Side-chain choices for a nanobody against a copper-binding protein

The surface this nanobody covers, on a copper-binding protein from Campylobacterales, is made of short strands, the loop between them, and a neighbouring helix with the loop that follows it. It mixes glutamates and histidines with small hydrophobic residues. Every structure and outcome here is a computer prediction, and none has been checked in a binding experiment.

The target sequence: MKSKILSTMCMGLLAVTPMVSGMEMSGENHVHPKSTVVSENTVHATGTIKAIAENHESVRIFHNPIPELRWSSMLMPFDVMDHELTHPLSVGDRVEFEFIQKDGKNIIVRMKKQ

The starting nanobody: QVQLVESGGALVQPGGSLRLSCAASGFTLSSYSMRWYRQAPGKEREWVAYISYKRNRTSYEDSVKGRFTISRDDARNTVYLQMNSLKPEDTAVYYCAKLPSWRTEDNVGSWGQGTQVTVSS

A model of the two together, with the target as the first chain:
């Protein structure tokens, strides 16, 4: 519960939108970017921290099986998107984490000690 | 051979300030990232602050952000922790640590003997 995110964005432009009656949700035949595309590729995993780099941007985790990917337990390297995620951790800690696969790398986007 | 000696701990009132020092010997400080940890009675040791050797990048545990500042003086082989707006929950023994390139089960780094900080009215 250490997630106090200050959102301090100045949004100074308001556009007046015309009223569109009778249509609330179409979704038909549009190429629409899914705003949640990043979260669609997120893989949930658990494991044990075996090594932490001095810059806190890389870890080695012996992960438990990941049935979603049909992965057995393995010691794997992970990059970390935000180095702040690793500073509270120690070698030997059990962790829950979520990662994405991007440019041939496994990149942790969320992590916490169990 | 490697030695880290913390100093500057004291008894202070809530709202007070202290500056801790960590004198390093037996190695060249400028080549290593450093951390401060603390351990309160009956609690596990927890990290407090981090400073990198190359980019002077810093990071802080959430409860001390905005109040504590880690710095280094590589010419004096010394790391500092400036502690402002101290609270009773900051009471602990504070330790300085030298980080290896990779912390592993067999190489968790080097620690000093600690300095006691007590925040009490």
């Amino acid at each position: 519960m250490k997630s106090k995110i200050l959102s301090t964005m100045c949004m100074g432009l308001l556009a007046v939108t015309p009223m569109v009656s009778g249509m609330e949700m179409s979704g038909e035949n549009h190429v629409h970017p899914k705003s949640t595309v990043v979260s669609e590729n997120t893989v949930h995993a658990t494991g044990t921290i075996k090594a932490i780099a001095e810059n806190h941007e890389s870890v080695r985790i012996f992960h438990n099986p990941i049935p979603e990917l049909r992965w057995s337990s393995m010691l794997m390297p992970f990059d970390v998107m935000d180095h702040e995620l690793t500073h509270p951790l120690s070698v030997g800690d059990r962790v829950e984490f979520e990662f994405i696969q991007k440019d041939g790398k496994n990149i942790i986007v969320r992590m916490k000690k169990q | 051979q490697v030695q880290l000696v913390e100093s500057g701990g004291a008894l202070v009132q809530p709202g007070g300030s202290l500056r801790l020092s960590c004198a390093a010997s037996g190695f060249t400080l400028s080549s290593y990232s450093m951390r401060w940890y603390r351990q309160a009675p009956g609690k596990e040791r927890e990290w407090v602050a981090y400073i990198s050797y190359k980019r002077n990048r810093t990071s802080y545990e959430d409860s001390v952000k905005g109040r504590f500042t880690i710095s280094r003086d590589d010419a004096r082989n010394t790391v500092y922790l400036q502690m402002n707006s101290l609270k009773p929950e900051d009471t602990a023994v504070y330790y300085c640590a030298k980080l290896p390139s990779w912390r592993t089960e067999d190489n968790v780094g080097s620690w000093g003997q600690g300095t006691q900080v007590t925040v009490s009215s």

Numbering runs sequentially along each chain. At the start, the binder's CDR3 loop lays Trp102 across the target's strands, with residues 101 and 103 making backbone hydrogen bonds on either side. Binder residues Ser33, Tyr50 and Tyr53 gather around target Glu54, while Arg35, Trp47 and Ser59 meet target His87. Each candidate makes replacements in the current lead, the best nanobody so far, and is compared with it.

The first candidate combines Trp102Phe and Arg103Glu, and is far less likely to bind, by the model. Trp102 covers target residues 51 to 53 and 58 to 60, and Arg103 hydrogen-bonds to target His56 and the Ile52 backbone. With a smaller ring and a reversed charge, the nanobody has no reliable placement. Either change could be responsible.

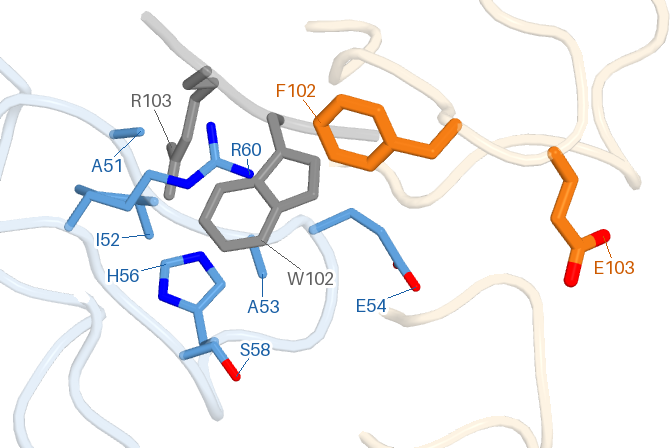
Trp102Phe and Arg103Glu are overlaid on the earlier pose, with old side chains in gray, new ones in orange and target residues, including Ile52, His56 and Arg60, in blue. In every panel, a dashed line is a polar contact in that particular model; the text counts only contacts that most of the models share.

Ser33Asp, in CDR1, is expected to hurt. The serine hydrogen-bonds to target Glu54, whereas aspartate puts a negative charge beside that glutamate. Repulsion probably outweighs the contacts gained elsewhere, from binder Arg35 to the Glu54 backbone and from binder Arg103 to target Val91.

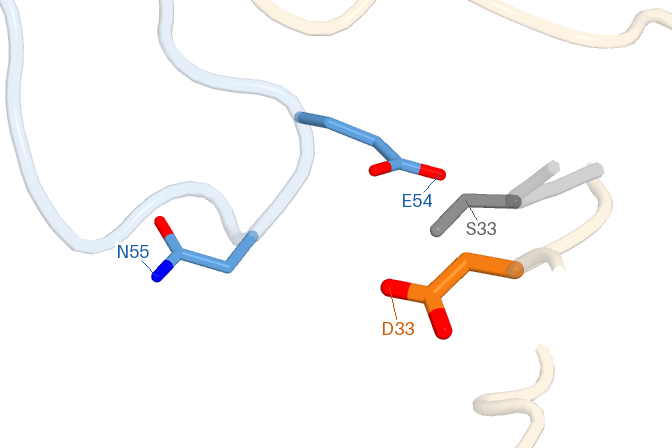
Ser33Asp is shown with target Glu54 and Asn55.

With Arg35Tyr, also in CDR1, the modelled interaction gets much weaker. Arginine reaches the backbone of target His87 with a hydrogen bond, and the tyrosine version cannot be positioned with confidence. A rigid ring may be unable to follow the same path.

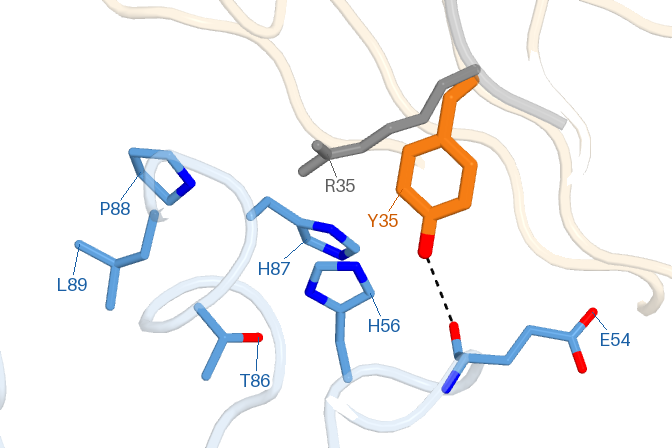
Arg35Tyr is shown with target His56, His87 and Pro88.

Ser59Tyr, in CDR2, is predicted to impair binding. The serine sits against the target's helix, hydrogen-bonding to Glu84 and touching His87. Tyrosine leaves the pose uncertain, perhaps because there is too little room for it. The starting nanobody remains the current lead.

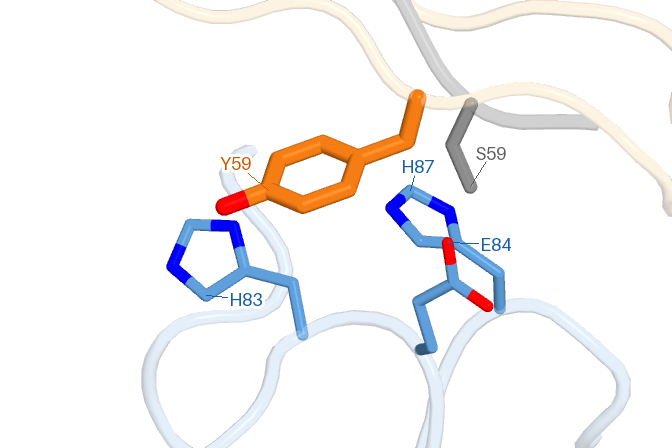
Ser59Tyr appears beside target His83, Glu84 and His87.

Ser101Lys, in CDR3, is expected to help, and it is carried forward. The backbone hydrogen bond to target Glu54 survives, binder Ser33 now rests against that glutamate, and binder Trp47 loses touch with target Pro88. A positive charge near Glu54 is plausibly favorable, although no salt bridge appears in this candidate.

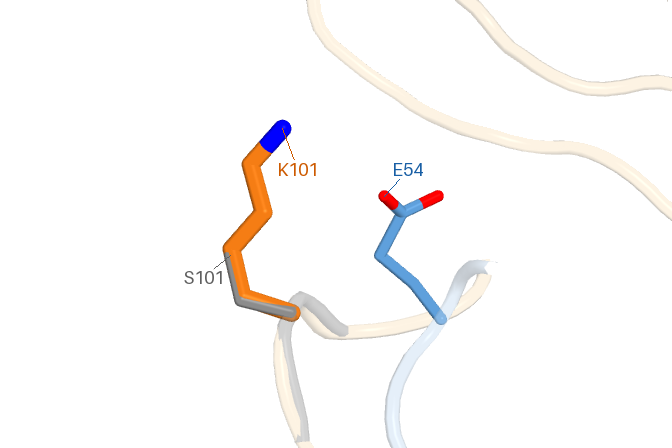
Ser101Lys is shown with target Glu54.

The candidate with Val108Leu is predicted to bind more tightly and becomes the current lead. Valine at this CDR3 position has no lasting contact with the target, while the longer leucine reaches target Val91. That small hydrophobic contact is a possible contributor, though it need not be the cause.

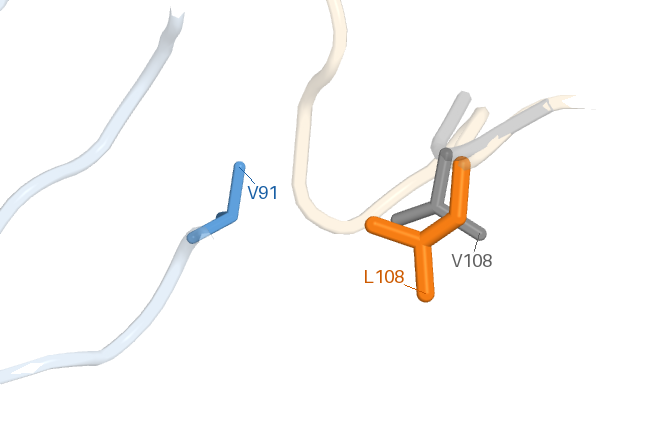
Val108Leu is shown with target Val91, the old binder overlaid on the new pose.

Together, Tyr53Lys and Leu99Gly are expected to hurt badly. Tyr53 in CDR2 lies against target Glu54, and Leu99 in CDR3 only grazes it. With both replaced, no dependable pose emerges. Glycine might loosen CDR3, but its effect cannot be separated from that of the lysine.

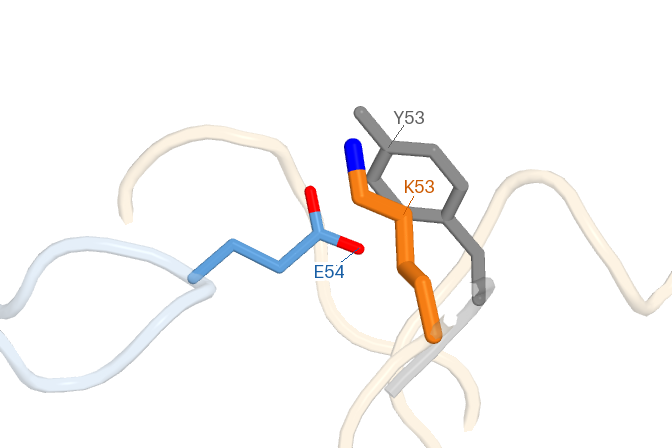
Tyr53Lys is shown with target Glu54.

Tyr50Arg, in CDR2, makes the nanobody much less likely to bind, by the model. The tyrosine hydrogen-bonds to the backbone of target Glu54 and nestles among Glu54, His56 and His87. The arginine version has no trustworthy placement, suggesting that a long, charged side chain fits poorly beside these histidines.

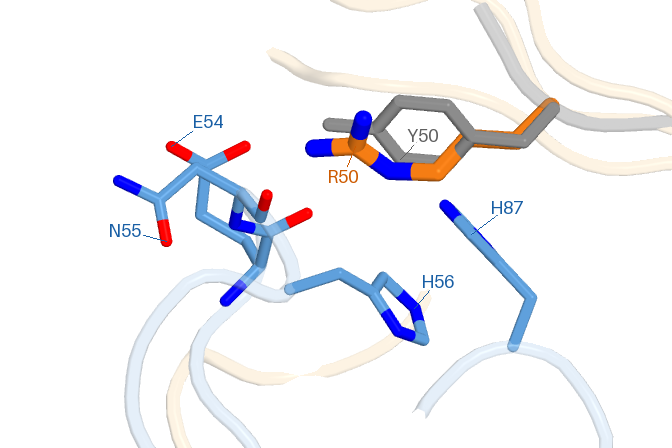
Tyr50Arg is overlaid on the earlier pose, with target Glu54, His56 and His87.

Leu108Thr leaves predicted binding about the same, so the current lead keeps its leucine. Threonine gives up the contact with target Val91 at no evident cost. That contact alone therefore cannot explain why leucine fares better than valine.

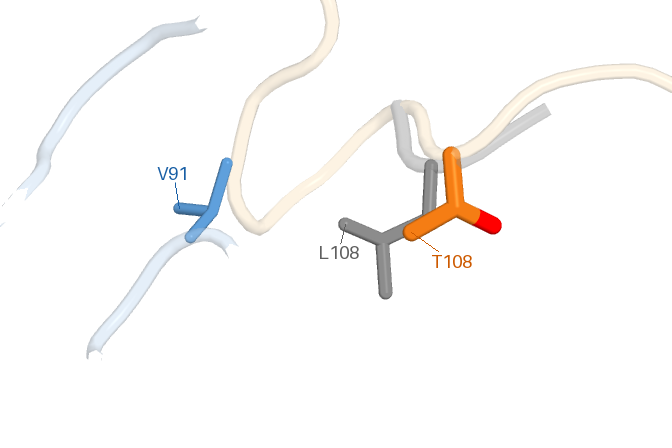
Leu108Thr is shown with target Val91.

With Tyr53Asn, the modelled interaction is essentially unchanged, and the tyrosine stays. Asparagine only brushes target Glu54, where the ring lay against it, and binder Arg103 gains a contact with target Ile52. An aromatic ring seems dispensable at this position.

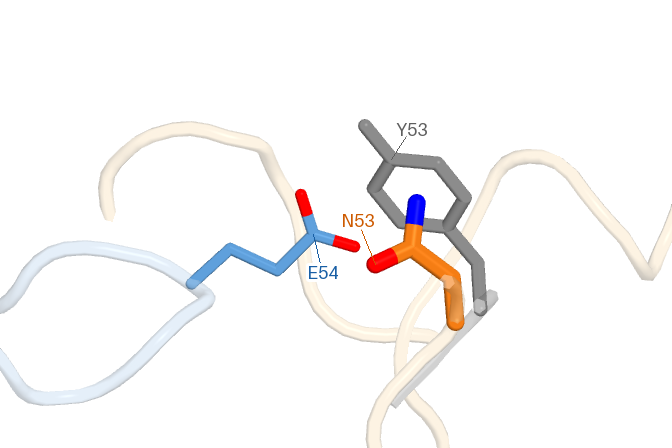
Tyr53Asn appears beside target Glu54.

The pair Ser59Thr and Thr104Ile is predicted to impair binding severely. In the current lead, Ser59 hydrogen-bonds to target Glu84, and Thr104 in CDR3 skims target Lys50, Ala51 and Val91. The candidate finds no convincing pose. Crowding at position 59 would agree with the tyrosine result, but the isoleucine could equally be responsible.

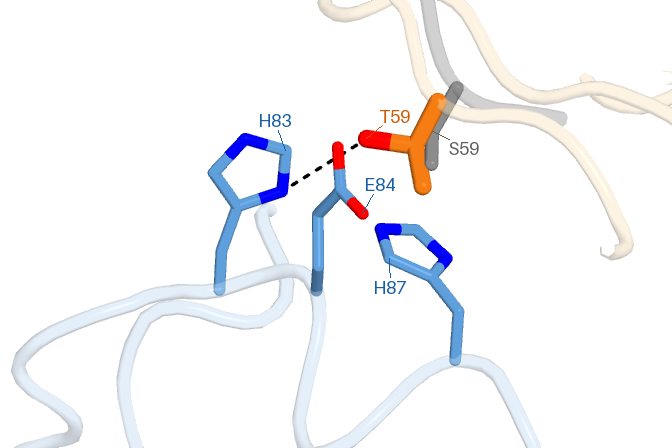
Ser59Thr is shown with target His83, Glu84 and His87.

A candidate carrying Arg35Lys and Arg103Lys is predicted to bind more weakly. Lys35 hydrogen-bonds to target His56 and His87 in place of the His87 backbone. Lys103 keeps the backbone bond to target Ile52 but leaves His56 for target Val91, which binder Leu108 no longer touches. Both charges are preserved, so arginine's shape or bonding pattern probably matters in at least one place.

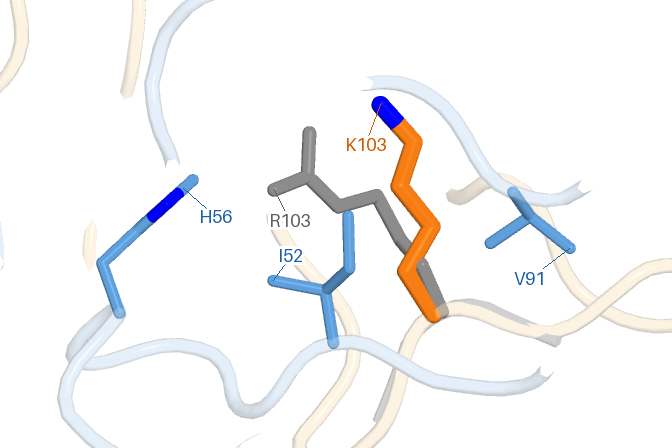
Arg103Lys is shown with target Ile52, His56 and Val91.

Arg103Ile is expected to hurt. Isoleucine keeps the backbone bond to target Ile52 and leans on that residue, but its hydrocarbon side chain cannot hydrogen-bond to target His56, a likely source of the cost. Meanwhile, binder Arg35 switches from the target's His87 backbone to His56, and binder Leu108 loses target Val91.

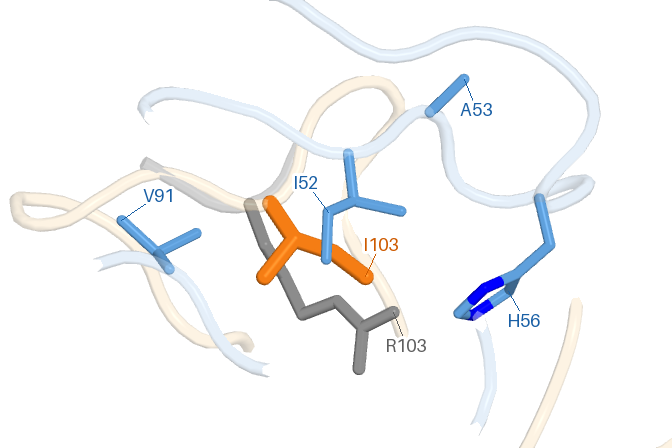
Arg103Ile appears with target Ile52, Ala53, His56 and Val91.

With Trp102Phe alone, the modelled interaction gets weaker. Phenylalanine still touches target Ala51 and Ala53 but loses Ile52, Ser58, Val59 and Arg60. Tryptophan's double ring appears to supply the breadth needed to span both strands.

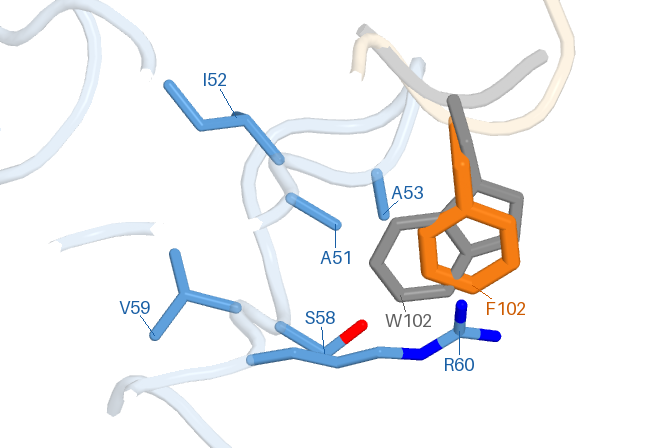
Trp102Phe is shown with target Ala51 to Ala53 and Ser58 to Arg60.

Tyr50Asn and Asn56Gly, both in CDR2, are together predicted to improve binding, and both enter the current lead. Asn50 keeps only the tyrosine's contact with target His87, and binder position 56 has no stable target contact before or after. The pose shifts, however: binder Ser59 gains a hydrogen bond to His87, and binder Lys101 now lies against target Glu54 and forms a salt bridge with it. A smaller side chain or a more flexible loop may allow this fit, and neither replacement can take the credit alone.

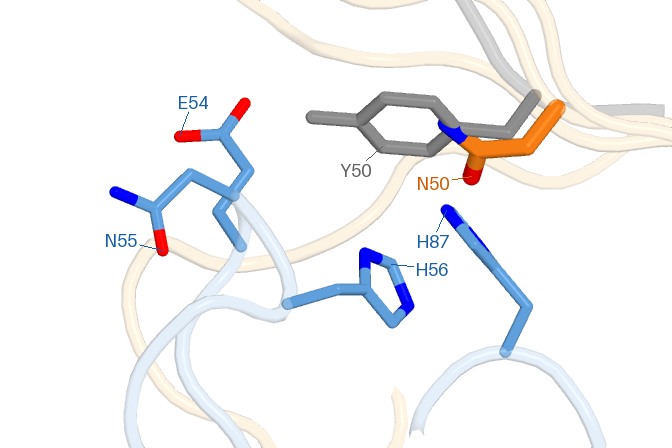
Tyr50Asn is shown with target Glu54, Asn55, His56 and His87.

Combining Asn50Tyr with Lys101Pro is expected to hurt. Tyrosine regains its bond to the target's Glu54 backbone and its contact with target His56. Proline keeps a backbone bond to Glu54 but cannot form the salt bridge. The binder also loses Ser33's backbone bond to Glu54, Ser59's bond to target His87 and Arg103's packing against target Ile52. These losses plausibly explain the result, though the share of each replacement is unknown.

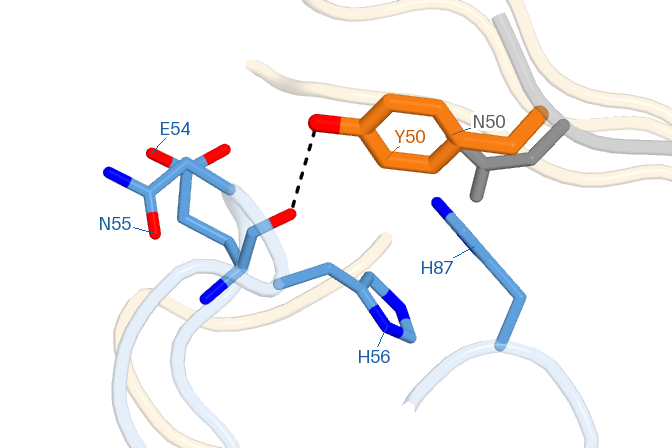
Asn50Tyr appears with target Glu54, Asn55, His56 and His87.

With Arg103Lys alone, the nanobody is predicted to bind far more weakly. Lysine holds the backbone bond to target Ile52, but loses the packing there and the hydrogen bond to target His56, touching target Val91 instead. Binder Arg35 gains packing against target His87. Arginine's flat guanidinium group seems to offer something that charge alone does not.

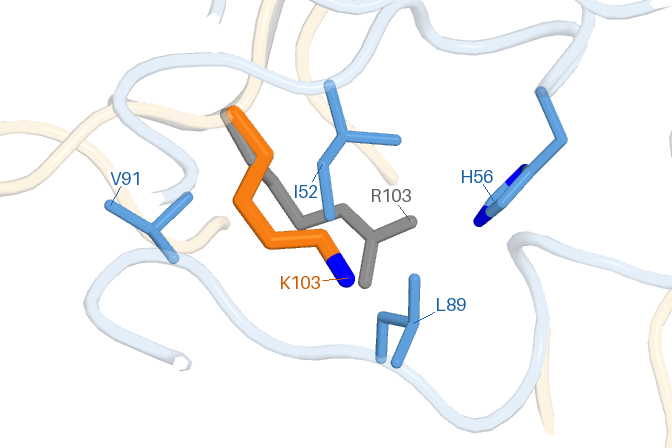
Arg103Lys is shown with target Ile52, His56, Leu89 and Val91.

The best design of the series carries Tyr50Asn, Asn56Gly, Ser101Lys and Val108Leu, and by the model it is far more likely to bind than the starting nanobody.

Its sequence: QVQLVESGGALVQPGGSLRLSCAASGFTLSSYSMRWYRQAPGKEREWVANISYKRGRTSYEDSVKGRFTISRDDARNTVYLQMNSLKPEDTAVYYCAKLPKWRTEDNLGSWGQGTQVTVSS

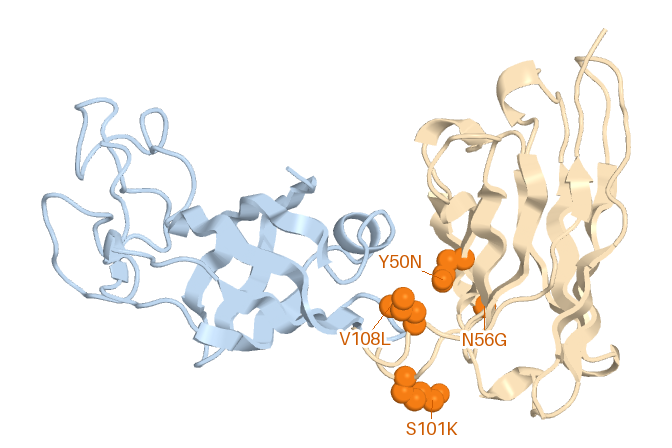
The whole final complex is shown with the target in pale blue, the binder in pale orange and the side chains that differ from the start as orange spheres.

The predictions favor a binder whose CDR3 makes backbone hydrogen bonds to target Ile52 and Glu54, with a broad tryptophan at 102 across the strands and an arginine at 103 reaching target His56. Around Glu54, they prefer a neutral hydrogen-bonding serine at binder position 33 and a positive lysine at 101. Around target His87, they favor arginine at 35, a small serine at 59, and asparagine at 50 paired with glycine at 56. Binder Trp47 and Arg57, the latter salt-bridged to target Glu57, also sit in the interface but are untested. There is more freedom at binder position 53, where tyrosine and asparagine fare alike, and at 108, where leucine and threonine do.

The predictions argue against an acid at binder position 33, tyrosine at 35 or 59, arginine at 50 and a smaller ring at 102. They also disfavor every replacement tried for Arg103, even one as similar as lysine.